# A nanobody against a PilT domain protein

The surface our binder covered was mostly helical, with aromatic and aliphatic side chains lying among glutamates and lysines, and a few loop residues alongside. It belonged to a PilT protein domain protein from Spirochaetia.

Here is that target: MKRILIDTNIILDYLMNRDPFFENSKKIIDLCVNNIIECYIAAHTITNLFYILRKYYSYSERKEIILELYKIFTIIPIDDKKINLVLIDKDCKDIEDGLQIECAKEYDLDYIVTRNTSDFFNSKIKAIEHNIFITLIE

And here is the starting nanobody: EVQLVESGGGLVQTGGSLRLSCTASGSLFLFKDMGWYRQVPGTQYELVAGIDNRGSTDYEDSVKGRFTISRDNAKNTLYLQMNSLKPEDTGMYYCAGRRLFRLGLSWGQGTQVTVSS

A model of the two together, with the target as the first chain:
Amino acid sequence: MKRILIDTNIILDYLMNRDPFFENSKKIIDLCVNNIIECYIAAHTITNLFYILRKYYSYSERKEIILELYKIFTIIPIDDKKINLVLIDKDCKDIEDGLQIECAKEYDLDYIVTRNTSDFFNSKIKAIEHNIFITLIE
Amino acid sequence: EVQLVESGGGLVQTGGSLRLSCTASGSLFLFKDMGWYRQVPGTQYELVAGIDNRGSTDYEDSVKGRFTISRDNAKNTLYLQMNSLKPEDTGMYYCAGRRLFRLGLSWGQGTQVTVSS
Repeated sequence: MKRILIDTNIILDYLMNRDPFFENSKKIIDLCVNNIIECYIAAHTITNLFYILRKYYSYSERKEIILELYKIFTIIPIDDKKINLVLIDKDCKDIEDGLQIECAKEYDLDYIVTRNTSDFFNSKIKAIEHNIFITLIE
Repeated sequence: EVQLVESGGGLVQTGGSLRLSCTASGSLFLFKDMGWYRQVPGTQYELVAGIDNRGSTDYEDSVKGRFTISRDNAKNTLYLQMNSLKPEDTGMYYCAGRRLFRLGLSWGQGTQVTVSS
């Protein structure tokens, strides 16, 4: 069973029906729901979702969405070690992507699943596009 | 688990109107797509009217202009207004939807609509 980190954007594309990425994001989420793969997210994905979804959902509604995520995803905590590693890394261009990479490293995950692997080009843990990953496990 | 409960079915004469309601036991906003399905005995289920979480609607050709789907997330209720009813509209009507982070459709128990000539 593959153990994967789900990039924040996969979840956003699914929740917000963002074409052309929605269908592949839905397929990844369905694999998680059906326990075909073990699915992980970094803890800061939660706060990112909360902020971004504020335009579409009330505070209580966003809490309900997050509680549904807890039923499917294992949350990897963010600690000061991971934050420091990201902050001192001169090649890190995006702290949120860097924290996802450090979470995937800590849990020795098989892949980071994303719609754009270039965001993770320096990752020790292999990044794979959702459309390619779906083909791999079908 | 969110349960869907239909009401508003019954016996009505040709040309009459009915309004079906589907109340969710939890938050309706968690359904990305919702719809009304019907089954005439001995047939498969068919989608009569659908509505997404942004309000976009879709209708079976035979009901366009006669039926109107709507959703009220604040009341956790989906509606189907059925006007100019015909005997061929007779069947069991089901509320169903695709809930976030769930596989497949969540279905109600159904409500009978019978249109007499």

Each trial made a replacement in the running best, which at first was this starting design. Every structure and every change in binding came from computation, and none was measured.

## CDR3 at the target's Y14 and L15

In the first trial, F101S, when placed in the running best, shifted predicted binding very unfavorably. The binder's F101, in CDR3, had rested against the target's Y14, L15, I29, E68, L69 and I72, with a backbone hydrogen bond to Y14. Serine offered little to cover that largely hydrophobic patch, which may explain why the variant had no reliable placement on the target.

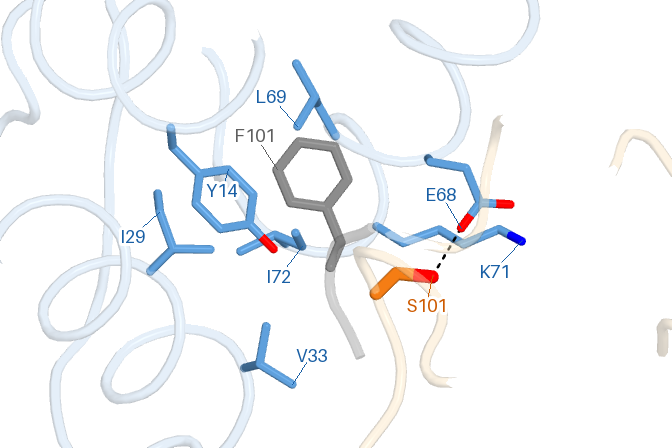
F101S is shown near target Y14, I29 and I72, with the old side chain gray, the new one orange and target residues blue. In every panel, a dashed line is a polar contact in that particular model; a bond that most other predictions lack is treated as absent in the text.

So here was the deal with the F101K variant: it was predicted to bind far worse. Its position on the target was uncertain. Lysine had more reach than serine, but presumably a flexible chain ending in a charge was a poor substitute for a ring among nonpolar neighbors.

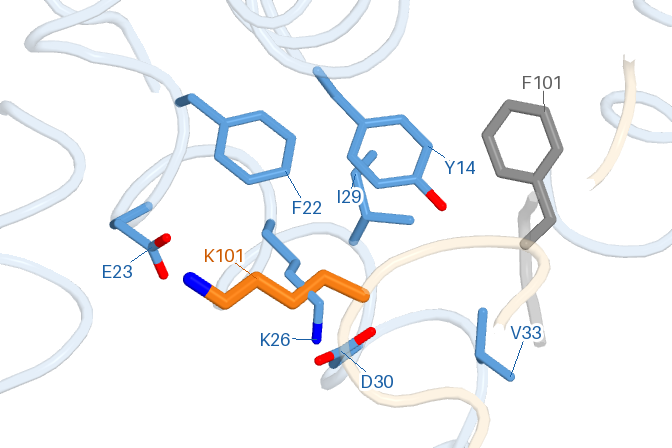
F101K is laid onto the earlier design's pose, near target Y14, K26 and D30.

The predicted affinity conferred by L100H trailed that of the running best by a wide margin. The binder's L100, next door in CDR3, had leaned on the target's Y14 and L15. No dependable complex emerged with histidine, whose polar ring probably suited those side chains less well.

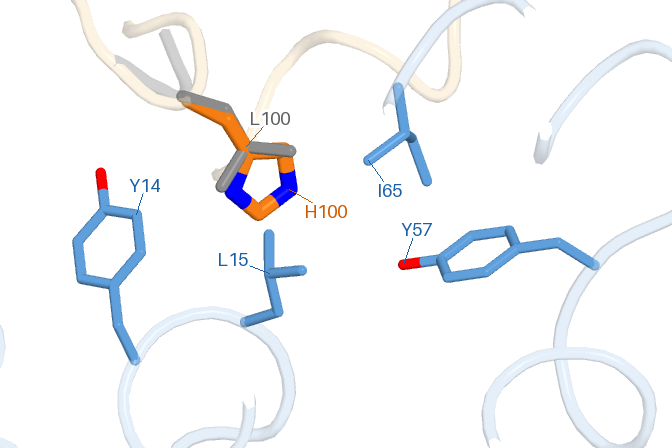
L100H is shown with target Y14, L15, Y57 and I65.

Against the running best, the F101H variant lost heavily on predicted affinity. Histidine kept a flat ring, yet the binder could not be placed with confidence. Burying its nitrogens among the target's leucines and isoleucines may have been costly. The starting design remained the running best.

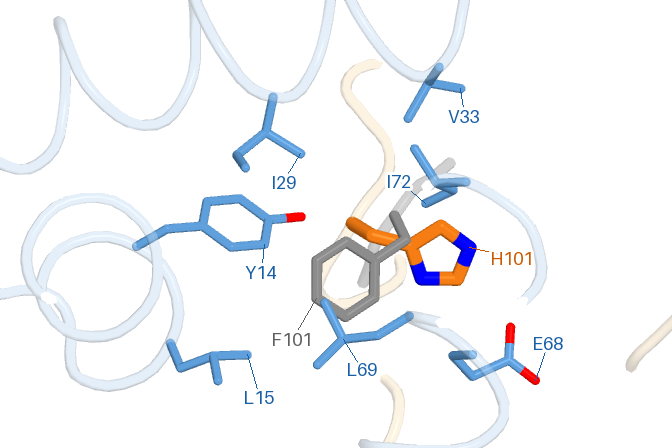
F101H is laid onto the earlier design's pose, among target Y14, I29, L69 and I72.

## CDR1 and CDR3 around the target's Y14

K32I, when placed in the running best, shifted predicted binding favorably, and it was carried forward. In CDR1, the lysine had touched the target's Y14 and F22 and hydrogen-bonded to N17 and the backbone of Y14 and L15. Isoleucine gave up those bonds and nestled against Y14, N17 and F22.

Meanwhile, binder N53 picked up a hydrogen bond to the target's L15 backbone, binder R98 met target F22, and binder R99 no longer sat near the like charge of target K71. A compact nonpolar side chain plausibly suited the aromatic rings, though these other adjustments may have helped too.

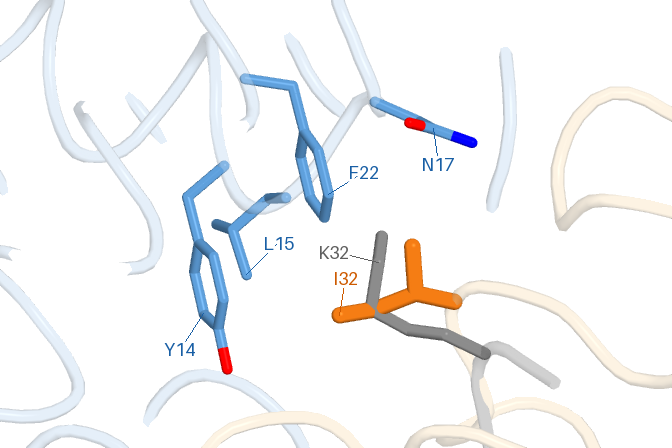
K32I is shown with target Y14, L15, N17 and F22.

As for the F101Y variant, it was predicted to bind far worse than the running best. Tyrosine added only a hydroxyl to the CDR3 ring, yet no trustworthy arrangement was found. The patch around the target's I29, L69 and I72 may have lacked the room or the polar partner for that group.

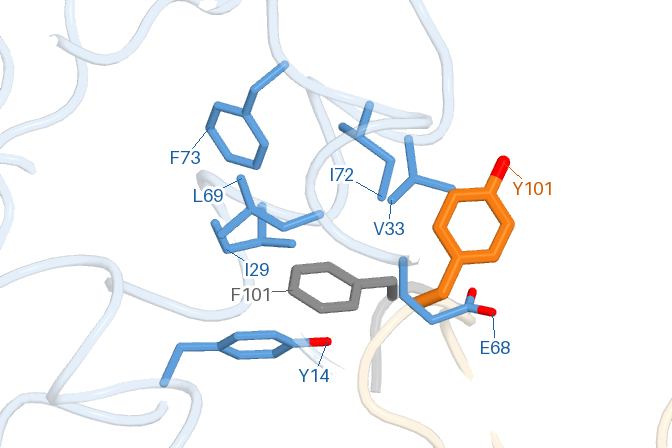
F101Y is laid onto the earlier design's pose, near target I29, L69, I72 and F73.

The computed affinity with L100A fell far short of the running best's. The model left the binding geometry unresolved, but a lone methyl group probably could not reach the target's Y14 and L15 as leucine had.

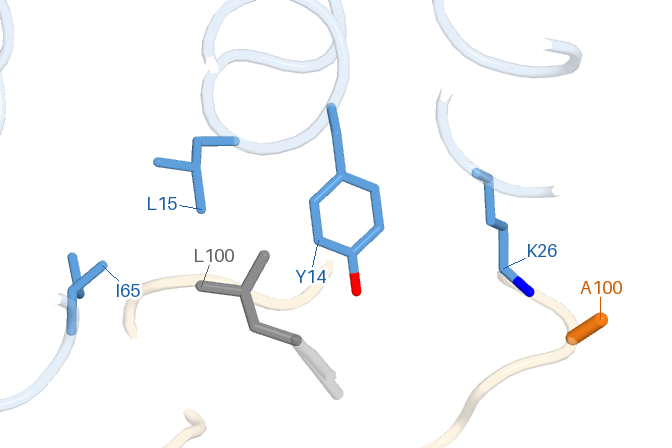
L100A is laid onto the earlier design's pose, beside target Y14, L15 and I65.

Against the running best, the L100E variant lost badly on modelled affinity. Glutamate brought a negative charge to where leucine had met the target's Y14 and L15. With no convincing complex to inspect, we could only infer that stripping water from that charge cost too much.

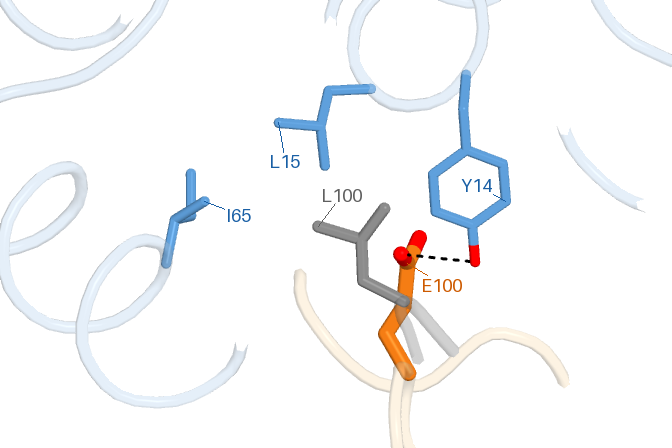
L100E is shown with target Y14, L15 and I65.

## Around the target's E68 and F22

R99G, placed in the running best, moved predicted binding sharply in the unfavorable direction. This CDR3 arginine had formed a salt bridge with the target's E68. Glycine removed the charge and may also have loosened the loop. The variant's placement was too uncertain to separate those explanations.

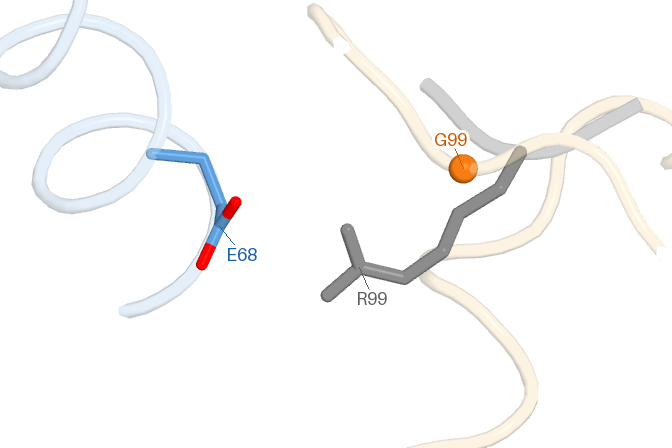
R99G is shown with target E68.

Here was the story with the I32L variant: it was predicted to bind far worse. Isoleucine in CDR1 had fitted against the target's Y14, N17 and F22, whereas its isomer gave no reliable complex. Hydrophobicity alone was apparently not enough. The branch point may have mattered, but the contacts did not explain why unbranched lysine had been tolerated.

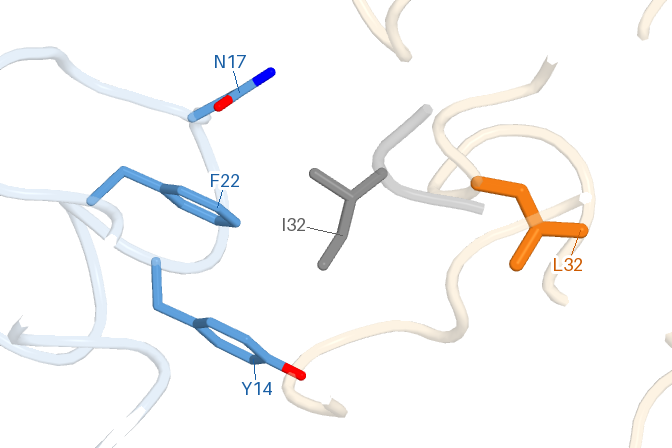
I32L is laid onto the earlier design's pose, beside target Y14, N17 and F22.

The predicted affinity conferred by R102H roughly equaled that of the running best, so arginine stayed. That CDR3 residue had paired with the target's E68 while sitting near its positive K71. Histidine only grazed target D30, V33 and E68, while binder I32 lost touch with target N17 and binder R98 with target F22. Perhaps losing an attraction and a repulsion together evened things out.

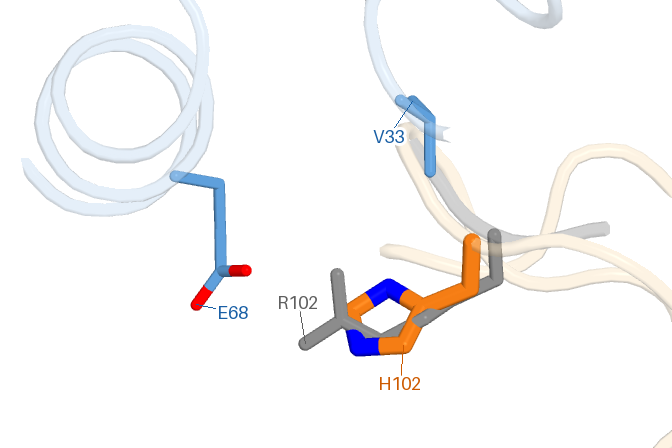
R102H is shown with target V33 and E68.

Against the running best, the F101L variant lost on predicted affinity. Leucine kept the backbone hydrogen bond to the target's Y14 and still pressed against Y14, E68 and L69, but no longer against L15, I29 or I72. It seemed nonpolar enough to sit in the patch, yet too small to fill it.

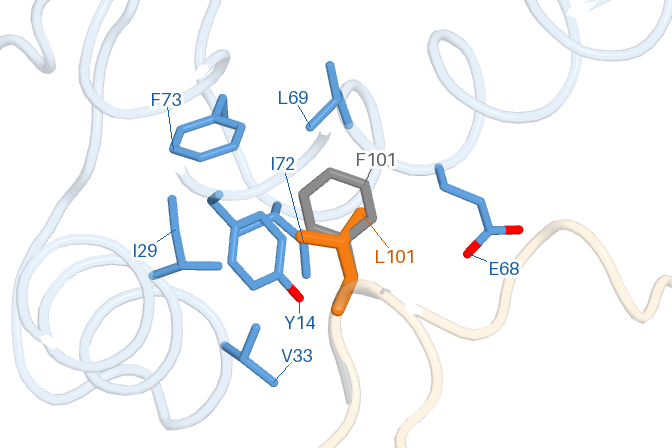
F101L is shown among target Y14, I29, E68, L69 and I72.

## The target's I65 and K26

F29A, when placed in the running best, shifted computed binding favorably, and it was kept alongside K32I. The CDR1 phenylalanine had lain across the target's Y57, E61, E64 and I65, while alanine touched only Y57 and E61. However, binder L30 now reached target E64, and binder L100 reached target I65. Removing the ring may have let those leucines settle in, outweighing the lost contacts of binder I32 with target N17 and binder R98 with target F22.

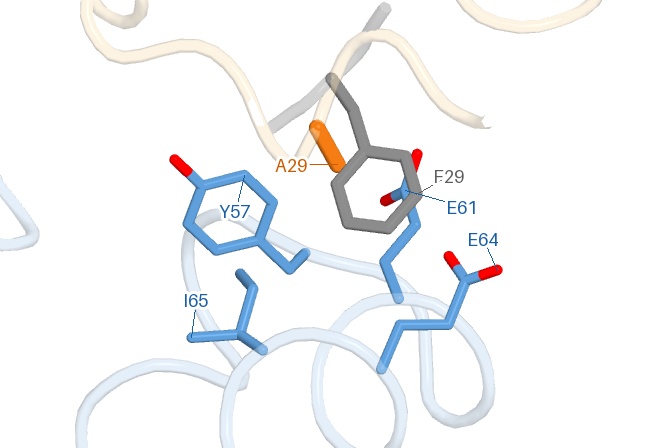
F29A is shown with target Y57, E61, E64 and I65.

So here was the deal with the R98E variant: it was predicted to bind about the same, and it was not kept. The CDR3 arginine had rested against the target's K26 despite their like charges, and glutamate made a salt bridge there instead. The contacts did not explain the tie, though water may have screened the charges.

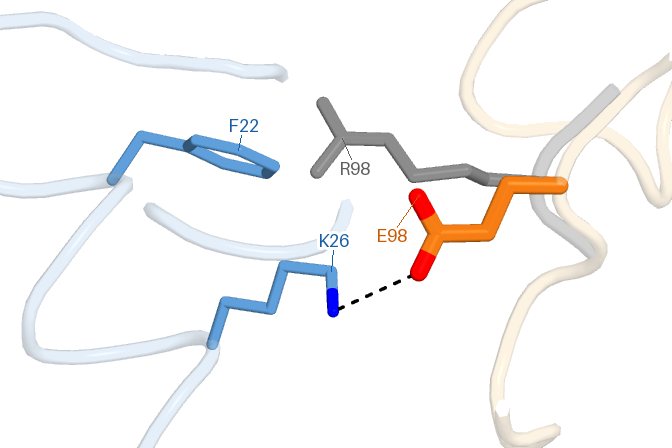
R98E is shown with target F22 and K26.

The expected affinity with L100S trailed that of the running best. By now this CDR3 leucine lay against the target's Y14, L15 and I65, whereas serine merely brushed Y14 and L15. Lost nonpolar contact was the likely cost.

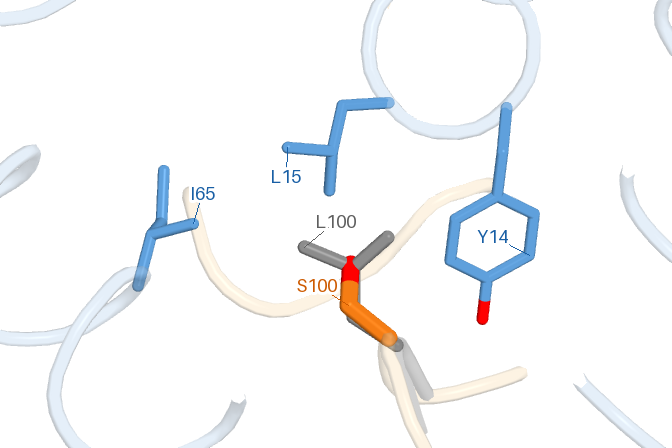
L100S is shown with target Y14, L15 and I65.

## The surfaces facing CDR2 and CDR3

Against the running best, the R54M variant won on predicted affinity and was carried forward. In CDR2, arginine had made only glancing contact with the target's M16 and N17. Methionine settled against target M16, Y56 and Y57. Its flexible, uncharged side chain was probably a better match for another methionine and a pair of aromatic rings.

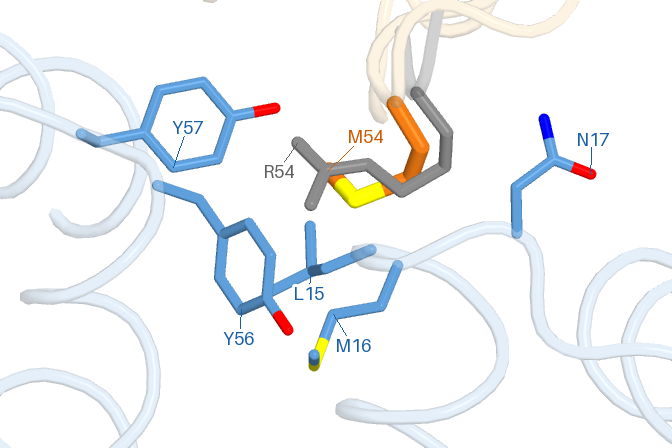
R54M is shown with target M16, N17, Y56 and Y57.

F101V, when placed in the running best, shifted predicted binding unfavorably. Valine preserved the CDR3 backbone hydrogen bond to the target's Y14, but made close side-chain contact only with target E68 and I72. Binder I32 also traded target Y14 for L15. As with leucine, a smaller hydrophobic residue appeared to leave much of the patch uncovered.

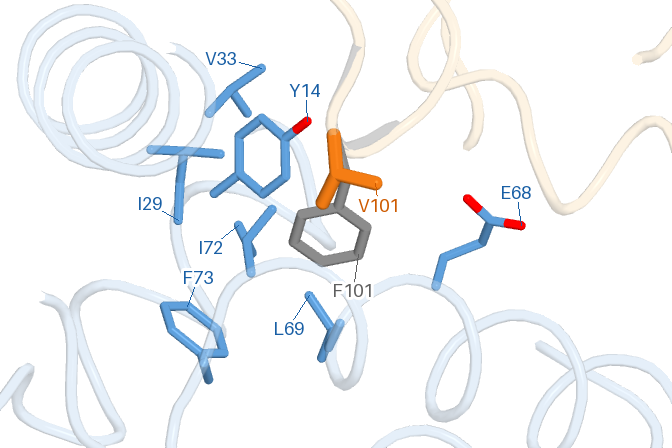
F101V is shown among target Y14, I29, E68 and I72.

## The whole interface

The best design overall was F29A+K32I+R54M, which was predicted to bind far better than the start.

Here is its sequence: EVQLVESGGGLVQTGGSLRLSCTASGSLALFIDMGWYRQVPGTQYELVAGIDNMGSTDYEDSVKGRFTISRDNAKNTLYLQMNSLKPEDTGMYYCAGRRLFRLGLSWGQGTQVTVSS

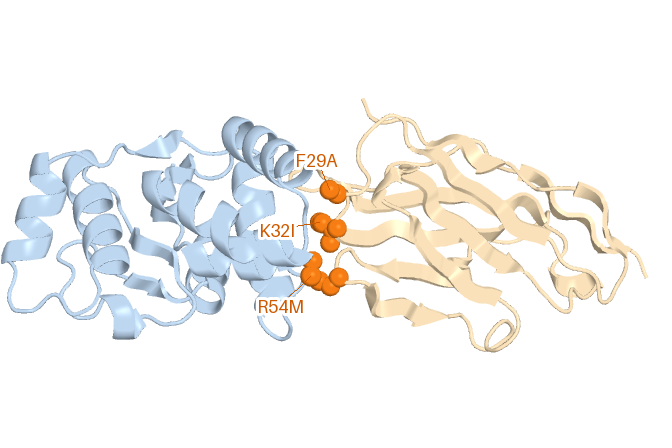
The final complex is shown with the target pale blue, the binder pale orange and the side chains that differ from the start as orange spheres.

So what did this target want from a binder? The predictions favored a hydrophobic CDR3 anchor, with binder F101 spanning the patch from target Y14 to I72, and binder L100 against target Y14, L15 and I65. Every replacement tried at those positions lowered predicted binding, even tyrosine for phenylalanine.

Around that anchor, they favored isoleucine at binder position 32 against target Y14 and F22, a small alanine at binder position 29, and methionine at binder position 54 against target M16, Y56 and Y57. They also favored keeping binder R99 over glycine, although its salt bridge was absent from the final model. Binder positions 98 and 102 were more forgiving, since making or losing a salt bridge there changed little.

The things to avoid, by these predictions, were small, polar or charged side chains at binder positions 100 and 101, glycine at 99, and even the seemingly mild replacement with leucine at 32 or 101.